Q: What surface does this antibody Fv cover on its target, the clan AA aspartic protease from an Acidimicrobiaceae bacterium?

Target sequence: MSTFTWPVRISSLDGKRSADVEATVDTGTFFSAMPAQVLRGLGIERVQSRRMRLADGQIVDVDLGSVWVTVDGETAPTLVVFGEDGAPILLGAYALEGLRLLVDPEGERLIPNEEIPLY

Starting Fv: VH: EVQLVQSGAEVKKPGASVKVSCKASGYTFTSHNMHWVRQAPGQGLEWIGGIALNNGEPKYRQKFQGRVTMTADTSTSTVYMELSSLRSEDTAVYYCARLDSTVKGGEHQLKIDVWGQGTLVTVSS VL: DVQVTQSPSSLSASVGDRVTITCRSSQSVNYGDNYNVLSWYLHKPGKAPQLLIYEVSNRASGVPDRFSGSGSGTDFTLTISSLQPEDFATYYCMQHDFDTATFGQGTKVEIK

Co-folded model of the target and the binder:
Amino acid sequence: MSTFTWPVRISSLDGKRSADVEATVDTGTFFSAMPAQVLRGLGIERVQSRRMRLADGQIVDVDLGSVWVTVDGETAPTLVVFGEDGAPILLGAYALEGLRLLVDPEGERLIPNEEIPLY
Amino acid sequence: EVQLVQSGAEVKKPGASVKVSCKASGYTFTSHNMHWVRQAPGQGLEWIGGIALNNGEPKYRQKFQGRVTMTADTSTSTVYMELSSLRSEDTAVYYCARLDSTVKGGEHQLKIDVWGQGTLVTVSS
Amino acid sequence: DVQVTQSPSSLSASVGDRVTITCRSSQSVNYGDNYNVLSWYLHKPGKAPQLLIYEVSNRASGVPDRFSGSGSGTDFTLTISSLQPEDFATYYCMQHDFDTATFGQGTKVEIK
């Protein structure tokens, strides 16, 4: 099973606004994503646009914002997609690598990745 | 159990300073902003300022700018509010209060939900 | 600067009465950009303020069903459908975001 939820904190880069979320862990998605209204409520600004392929093969332009992501006491900067209303909150591969976490192949949990090369 | 426990009552003379502490327990201290509110006798509730605990950055109501300093000690999970150049109108009960912020159903749930018991500060000659 | 005005400043009521308190703000409540919300508090002498309603209409945990909040934009209402003896207190609305808060001046509800 490639999907399960995990407690995640999302913070604005200046640290003044933070929210606790339950994110679906999805290693099949590169960028984390969440509804645009959640990101706007935290004061997250759109910093770039990227062309992305959706699960149905459709190609769309999406906006990205910069956040701190915190999981189990570890914090990393990451990029998140401004998703549509009702979109799921996803923790993607980019955030997991920055946090030095991986999905346990045996179970529905996140475990430390102590072997990530520095270079 | 989320709890905020404040320091005891203080009696001060005009021109002095007071430092009130607020010790938090039962939650992740750095995850939630802390606010300070006071009530003078016969008056309503008045917001003084707040502090973002993930970076220690304060924000003050303009009326108190220059007289108030808010700080935190993450090793003891304690927030402090110091008010200087005290006047008789600063006599009040001072409260700390926690901002809770979670997302459920794709929406923020933002509230100031847990309050300290209050600290009476009396400024008299 | 956000300004919040309550009406009335005080009222007298009997147990069982329906009580309505209004709150008007200079800044619209906004659940998108510039996220900010309106809350209602109950305050009794010698006790900490108690959250009743958050985000305009959500009842806080443990708050009885007789309390309800409504409104939008800049105009909001707290309603107590059937006043109980323990409801004699001062009520405050408060508009806040993550960083700042502004209280109304309060409404004292007294026994008639």

A: It covers two strands, the loop between them and a nearby helix. The structures and outcomes are all computed, so experiments could show different effects on binding. H: and L: mark the antibody's heavy and light chains, unprefixed residues are the target's, and numbering is sequential along each chain.

Q: What do H:S31Y and H:S101H do together?

A: H:Ser31 rests against Arg9, while H:Ser101 hydrogen-bonds to the backbones of Ser18 and Asp20. Predicted binding is far weaker, with no reliable pose. Histidine may crowd the close approach to the strand, but the two substitutions are not separated here.

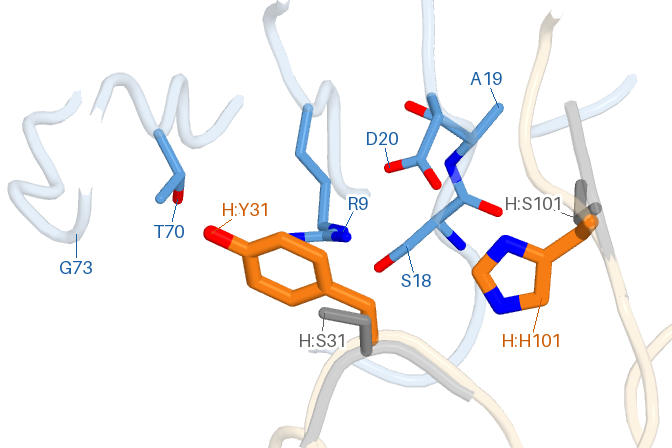
H:S31Y and H:S101H are laid onto the earlier pose near Arg9, Ser18 and Asp20, with old side chains gray, new ones orange and target residues blue. Dashes in these pictures mark polar contacts in a single prediction; a bond that most other predictions lack is treated as absent in the text.

Q: And L:D97Y?

A: L:Asp97 only grazes Arg17, yet the design ranks far lower and cannot be placed with confidence. So slight a contact does not explain this, though lost charge attraction or added bulk might.

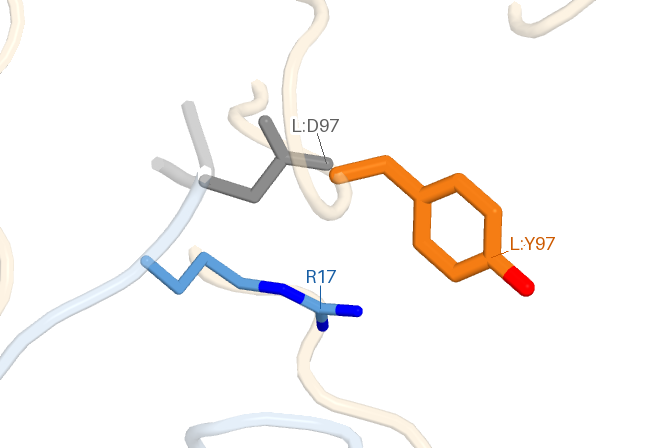
L:D97Y is shown with Arg17.

Q: How does L:Y31G fare?

A: L:Tyr31 makes marginal contact with Gln37. Predicted binding is reduced, and the pose is uncertain. Perhaps the ring supports its own loop, which glycine would loosen.

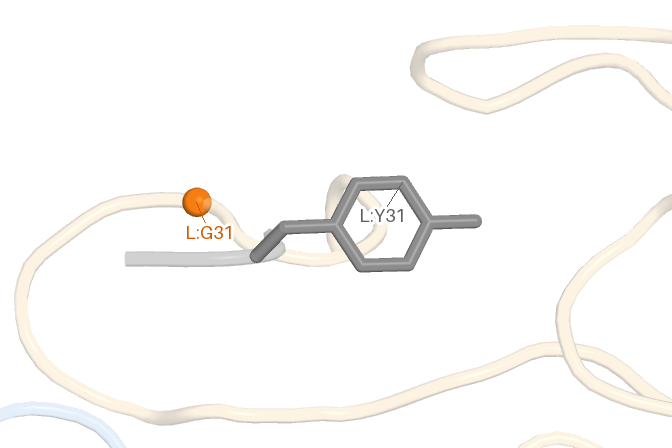
L:Y31G is laid onto the earlier pose, with no target residue near enough to draw.

Q: What about H:H108S?

A: H:His108 lies against Val38 and Leu42 on the helix and hydrogen-bonds to the Val38 backbone. The design ranks far worse. No dependable pose emerges, but serine is probably too small and polar to cover this hydrophobic patch.

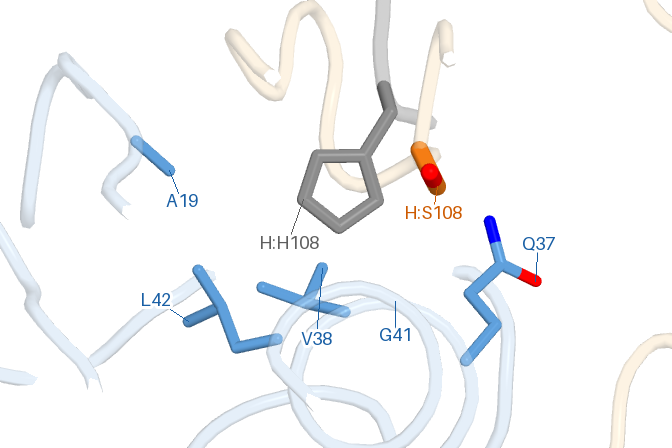
H:H108S is shown with Val38, Gly41 and Leu42.

Q: What happens with H:E57R plus L:F98Q?

A: H:Glu57 forms a salt bridge with Lys16, and L:Phe98 sits against Arg17 and Leu42. Predicted binding is greatly reduced, leaving the pose unresolved. Arginine could repel Lys16, and glutamine gives up an aromatic surface; either or both may be responsible.

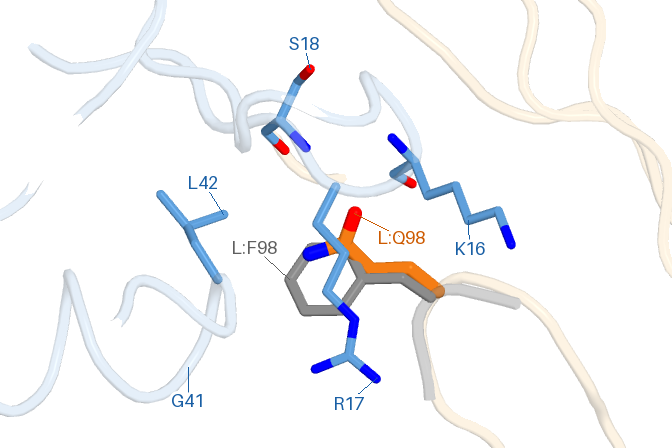
L:F98Q is laid onto the earlier pose near Arg17 and Leu42.

Q: And H:S31G?

A: H:Ser31, in the first heavy-chain binding loop, contacts Arg9. Predicted binding is improved, and this becomes the running best. Glycine only brushes Arg9 and Ser18, but the H:Thr30 backbone gains a hydrogen bond to Arg9, and H:His32 gains one to Asp20. Glycine's flexibility may let its neighbours settle closer.

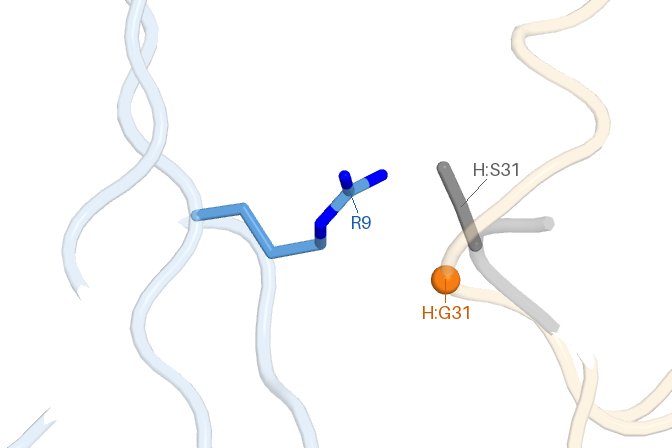
H:S31G is shown with Arg9.

Q: What does H:N54G do on top of that?

A: H:Asn54 touches Gly15 in the target's loop and hydrogen-bonds to its backbone. The design ranks higher, so the substitution is carried forward. Glycine hardly reaches Gly15, while the H:Thr28 backbone picks up a hydrogen bond to Arg9. The local contacts do not explain the gain; possibly a more pliable loop lets the heavy chain seat differently.

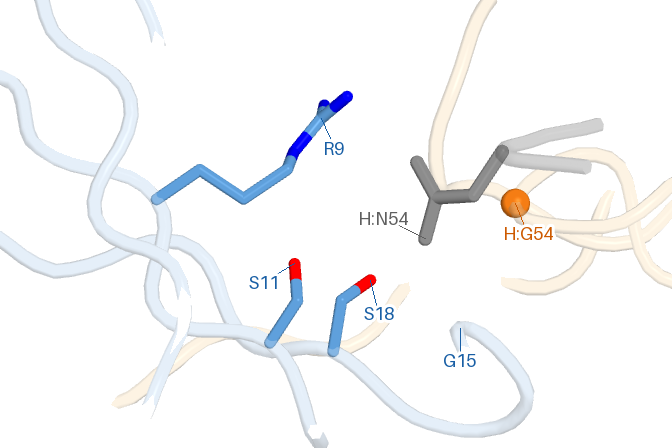
H:N54G is shown with Arg9, Gly15 and Ser18.

Q: How about H:H108L with L:Y35P?

A: In the running best, H:His108 contacts Leu42 and L:Tyr35 contacts Gly41. Predicted binding is stronger, and both substitutions are kept. Leucine covers Gly41 and Leu42, and proline stays against Gly41. H:Ser101 now meets Ala19, and L:Asp33 gains a backbone hydrogen bond to Arg17 and contact with Arg40, although the H:Glu57 salt bridge to Lys16 is lost. Leucine plausibly suits the nonpolar helix face and proline may stiffen its loop, but neither can be credited alone.

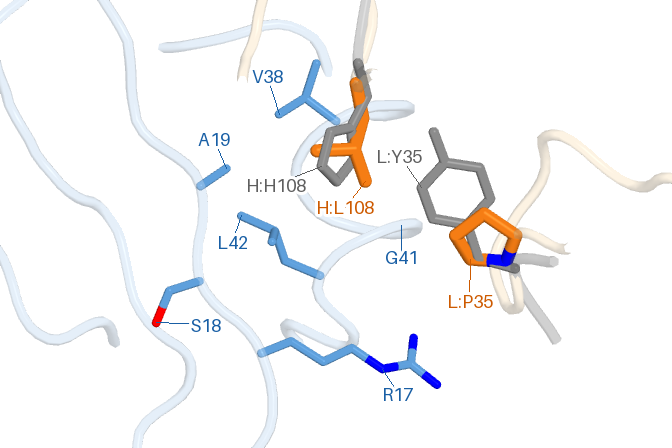
H:H108L and L:Y35P are shown with Val38, Gly41 and Leu42.

Q: What comes of H:H32S and H:T102K?

A: H:His32 leans on Arg9 and hydrogen-bonds to it, while H:Thr102 skims Ala19 and Asp20. The design ranks about the same, so the running best stands. Serine only grazes Arg9 and Ser18, and lysine is as peripheral as threonine. The histidine's bond appears dispensable, perhaps because nearby backbone groups also hold Arg9.

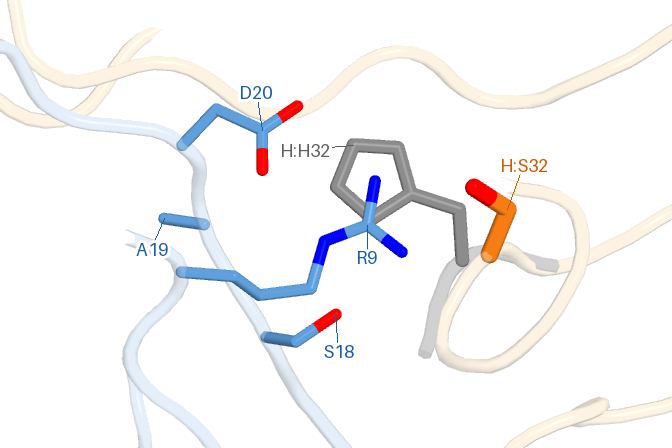
H:H32S is shown with Arg9, Ser18 and Asp20.

Q: And L:D33H?

A: L:Asp33 contacts Arg40 and bonds through its backbone to Arg17. Predicted binding is essentially unchanged, and the aspartate stays. Histidine retains only a faint contact with Arg40, suggesting that a negative charge here contributes little.

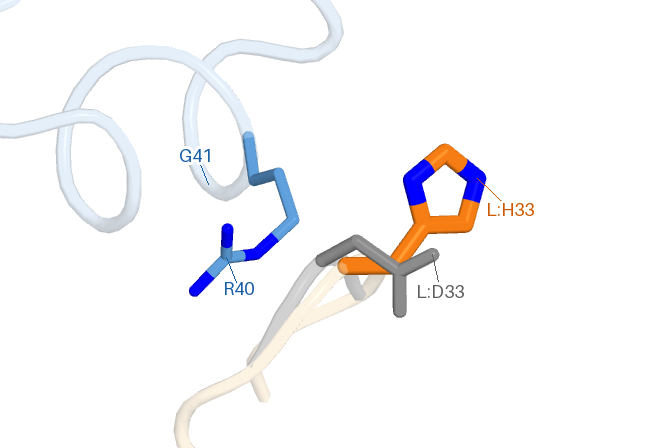
L:D33H is shown with Arg40 and Gly41.

Q: What about H:A52S with L:V56A?

A: H:Ala52 lightly touches Gly15 and Lys16, and L:Val56 has no consistent target contact. The pair ranks about level with the running best and is not kept. Serine hydrogen-bonds to the Gly15 backbone and the H:Glu57 salt bridge returns, while L:Ala56 remains uninvolved. Such polar bonds may only repay the cost of displacing water.

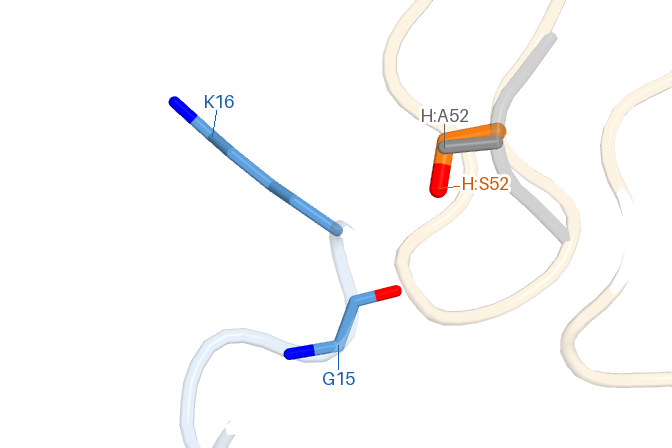
H:A52S is shown with Gly15 and Lys16.

Q: How does H:G31F compare?

A: The H:Gly31 backbone now hydrogen-bonds to Ser18. With phenylalanine, predicted binding is about the same, so glycine remains. The ring lies against Arg9 and Thr70, its backbone bonds to Arg9 and Ser18, and the Lys16 salt bridge reappears. However, H:Thr28 and H:Thr30 lose their bonds to Arg9. A large residue seems to fit here by trading one set of contacts for another.

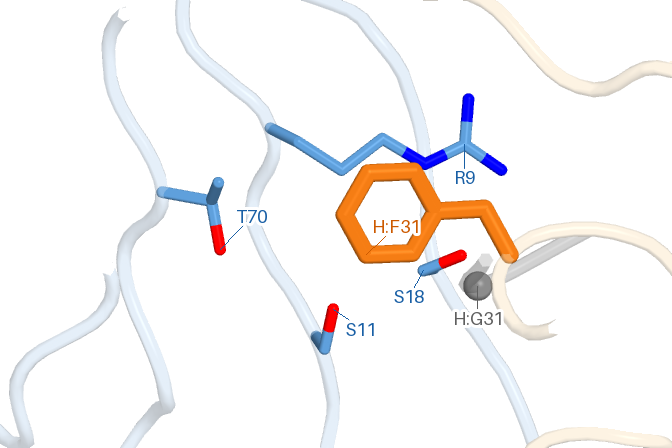
H:G31F is shown with Arg9, Ser18 and Thr70.

Q: And H:F29A together with H:H32Y?

A: H:Phe29 scarcely reaches Arg9, whereas H:His32 both contacts and hydrogen-bonds to it. The ranking hardly moves, and neither is adopted. Alanine makes no steady contact, tyrosine rests on Arg9 and Ser18, and H:Glu57 again pairs with Lys16. This loop appears tolerant of different side chains.

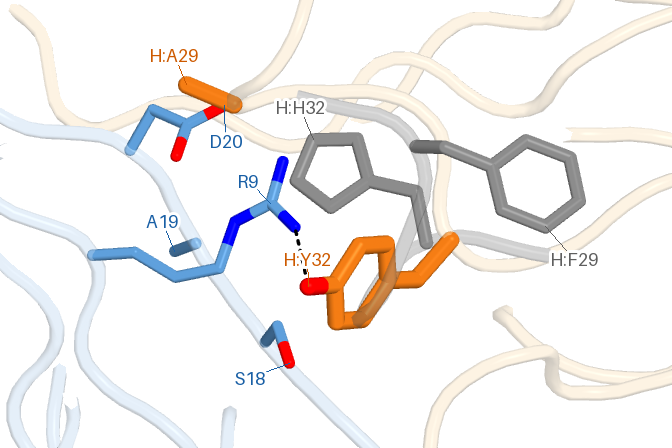
H:F29A and H:H32Y are shown with Arg9 and Ser18.

Q: What do H:S101N and H:V103W do?

A: Both original residues, in the third heavy-chain loop, form backbone-to-backbone hydrogen bonds with Asp20. H:Ser101 also bonds to Ser18 and touches Ala19, and H:Val103 nestles against Val21 and Val38. The design ranks far lower, without a trustworthy pose. Larger side chains at either position could push the paired backbones apart.

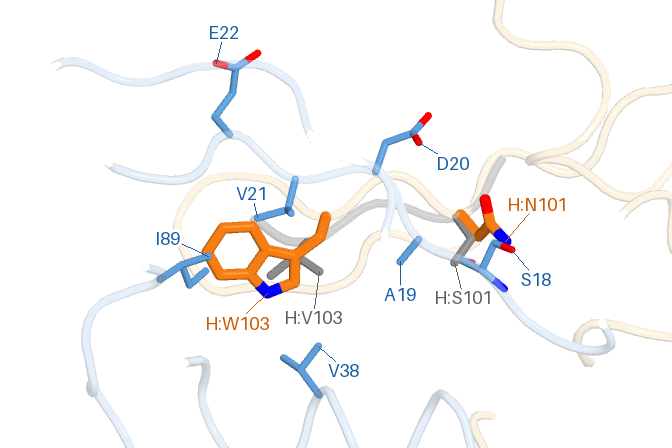
H:S101N and H:V103W are laid onto the earlier pose near Asp20, Val21 and Val38.

Q: What about H:V103P with H:L108I?

A: H:Val103 pairs with Asp20 and contacts Val21 and Val38, while H:Leu108 covers Gly41 and Leu42. Predicted binding is much weaker. Both replacements keep the nonpolar contacts, with proline adding Ile89 and isoleucine adding Val38, but the backbone bond from H:103 to Asp20 disappears. Among other shifts, H:Ser101 loses contact with Ala19. Proline has no amide hydrogen to donate, which is a likely cause, though isoleucine may contribute.

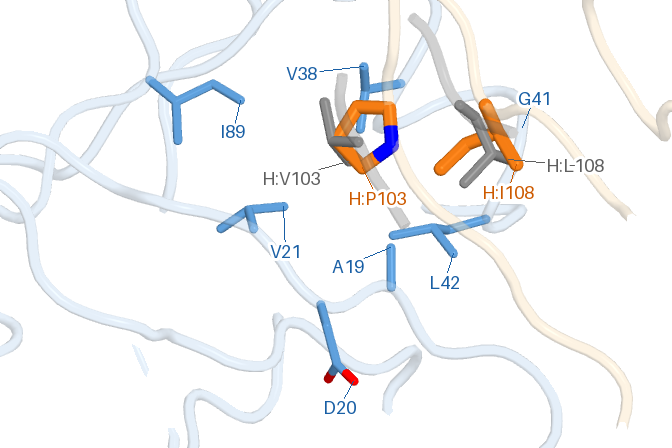
H:V103P and H:L108I are shown with Asp20, Val21, Val38 and Leu42.

Q: How do H:N55H and L:F98W fare?

A: H:Asn55 bonds to the Asp14 backbone and touches Gly15, and L:Phe98 lies against Arg17. Predicted binding is roughly unchanged, so the running best stays. Histidine contacts Asp14 without the bond. Tryptophan spans Arg17, Ser18 and Leu42 and bonds to the Gly41 backbone. Losses elsewhere may offset this: H:Gly31 gives up its bond to Ser18, H:His32 its packing against Arg9, and H:Leu108 its contact with Leu42.

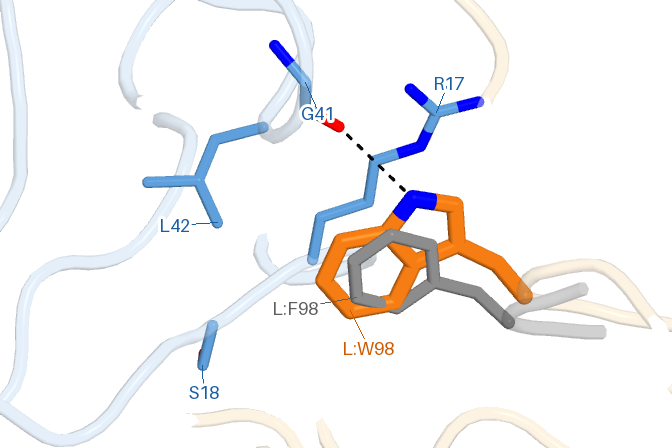
L:F98W is shown with Arg17, Ser18, Gly41 and Leu42.

Q: And L:N34W?

A: L:Asn34 hydrogen-bonds to Arg17. The design ranks about equally and is not carried forward. Tryptophan lies against Arg17 instead, and that contact may compensate for the lost bond.

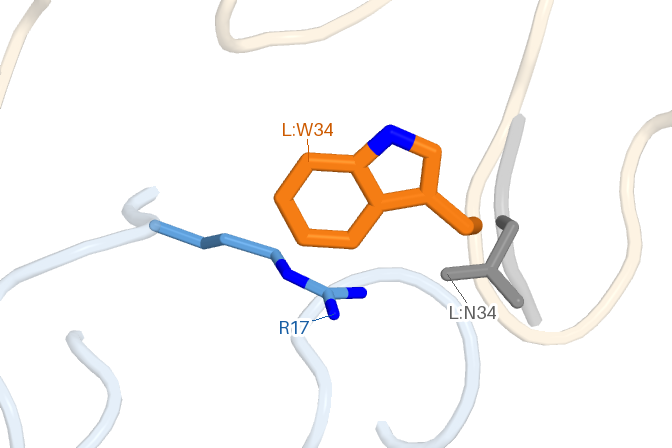
L:N34W is shown with Arg17.

Q: Which design is best overall?

A: It is the one carrying H:S31G, H:N54G, H:H108L and L:Y35P. It ranks far higher than the start, and its interface is predicted with confidence.

Final Fv: VH: EVQLVQSGAEVKKPGASVKVSCKASGYTFTGHNMHWVRQAPGQGLEWIGGIALGNGEPKYRQKFQGRVTMTADTSTSTVYMELSSLRSEDTAVYYCARLDSTVKGGELQLKIDVWGQGTLVTVSS VL: DVQVTQSPSSLSASVGDRVTITCRSSQSVNYGDNPNVLSWYLHKPGKAPQLLIYEVSNRASGVPDRFSGSGSGTDFTLTISSLQPEDFATYYCMQHDFDTATFGQGTKVEIK

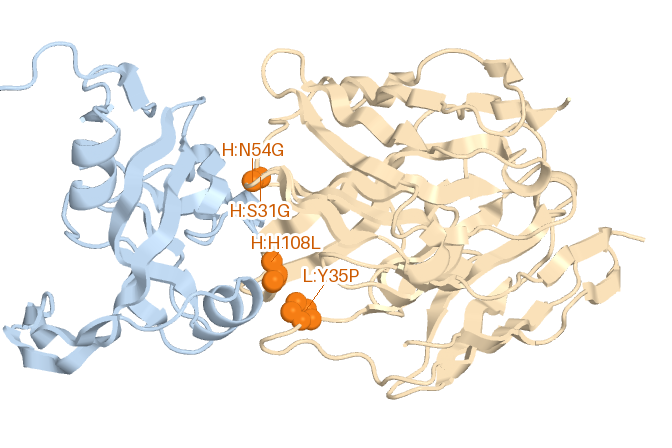
The final complex is shown with the target pale blue, the binder pale orange and the side chains that differ from the start as orange spheres.

Q: What does this target want from a binder?

A: The predictions favor backbone pairing with the target strand at Asp20, with a small serine at H:101 and a compact hydrophobic valine at H:103 against Val21 and Val38. On the helix, they favor leucine at H:108 together with proline at L:35, covering Gly41 and Leu42. Glycine is preferred to the starting residues at H:31 and H:54, apparently helping the backbone engage Arg9, although phenylalanine does about as well at H:31. They also support keeping an aromatic ring at L:98 beside Arg17, aspartate at L:97 and tyrosine at L:31.

Extra contacts around the edges, including the Lys16 salt bridge, bring no clear predicted gain. The predictions argue against serine at H:108. On evidence from paired substitutions only, they also warn against bulk at H:101 or H:103, proline at H:103, and a positive charge at H:57 combined with loss of the L:98 ring.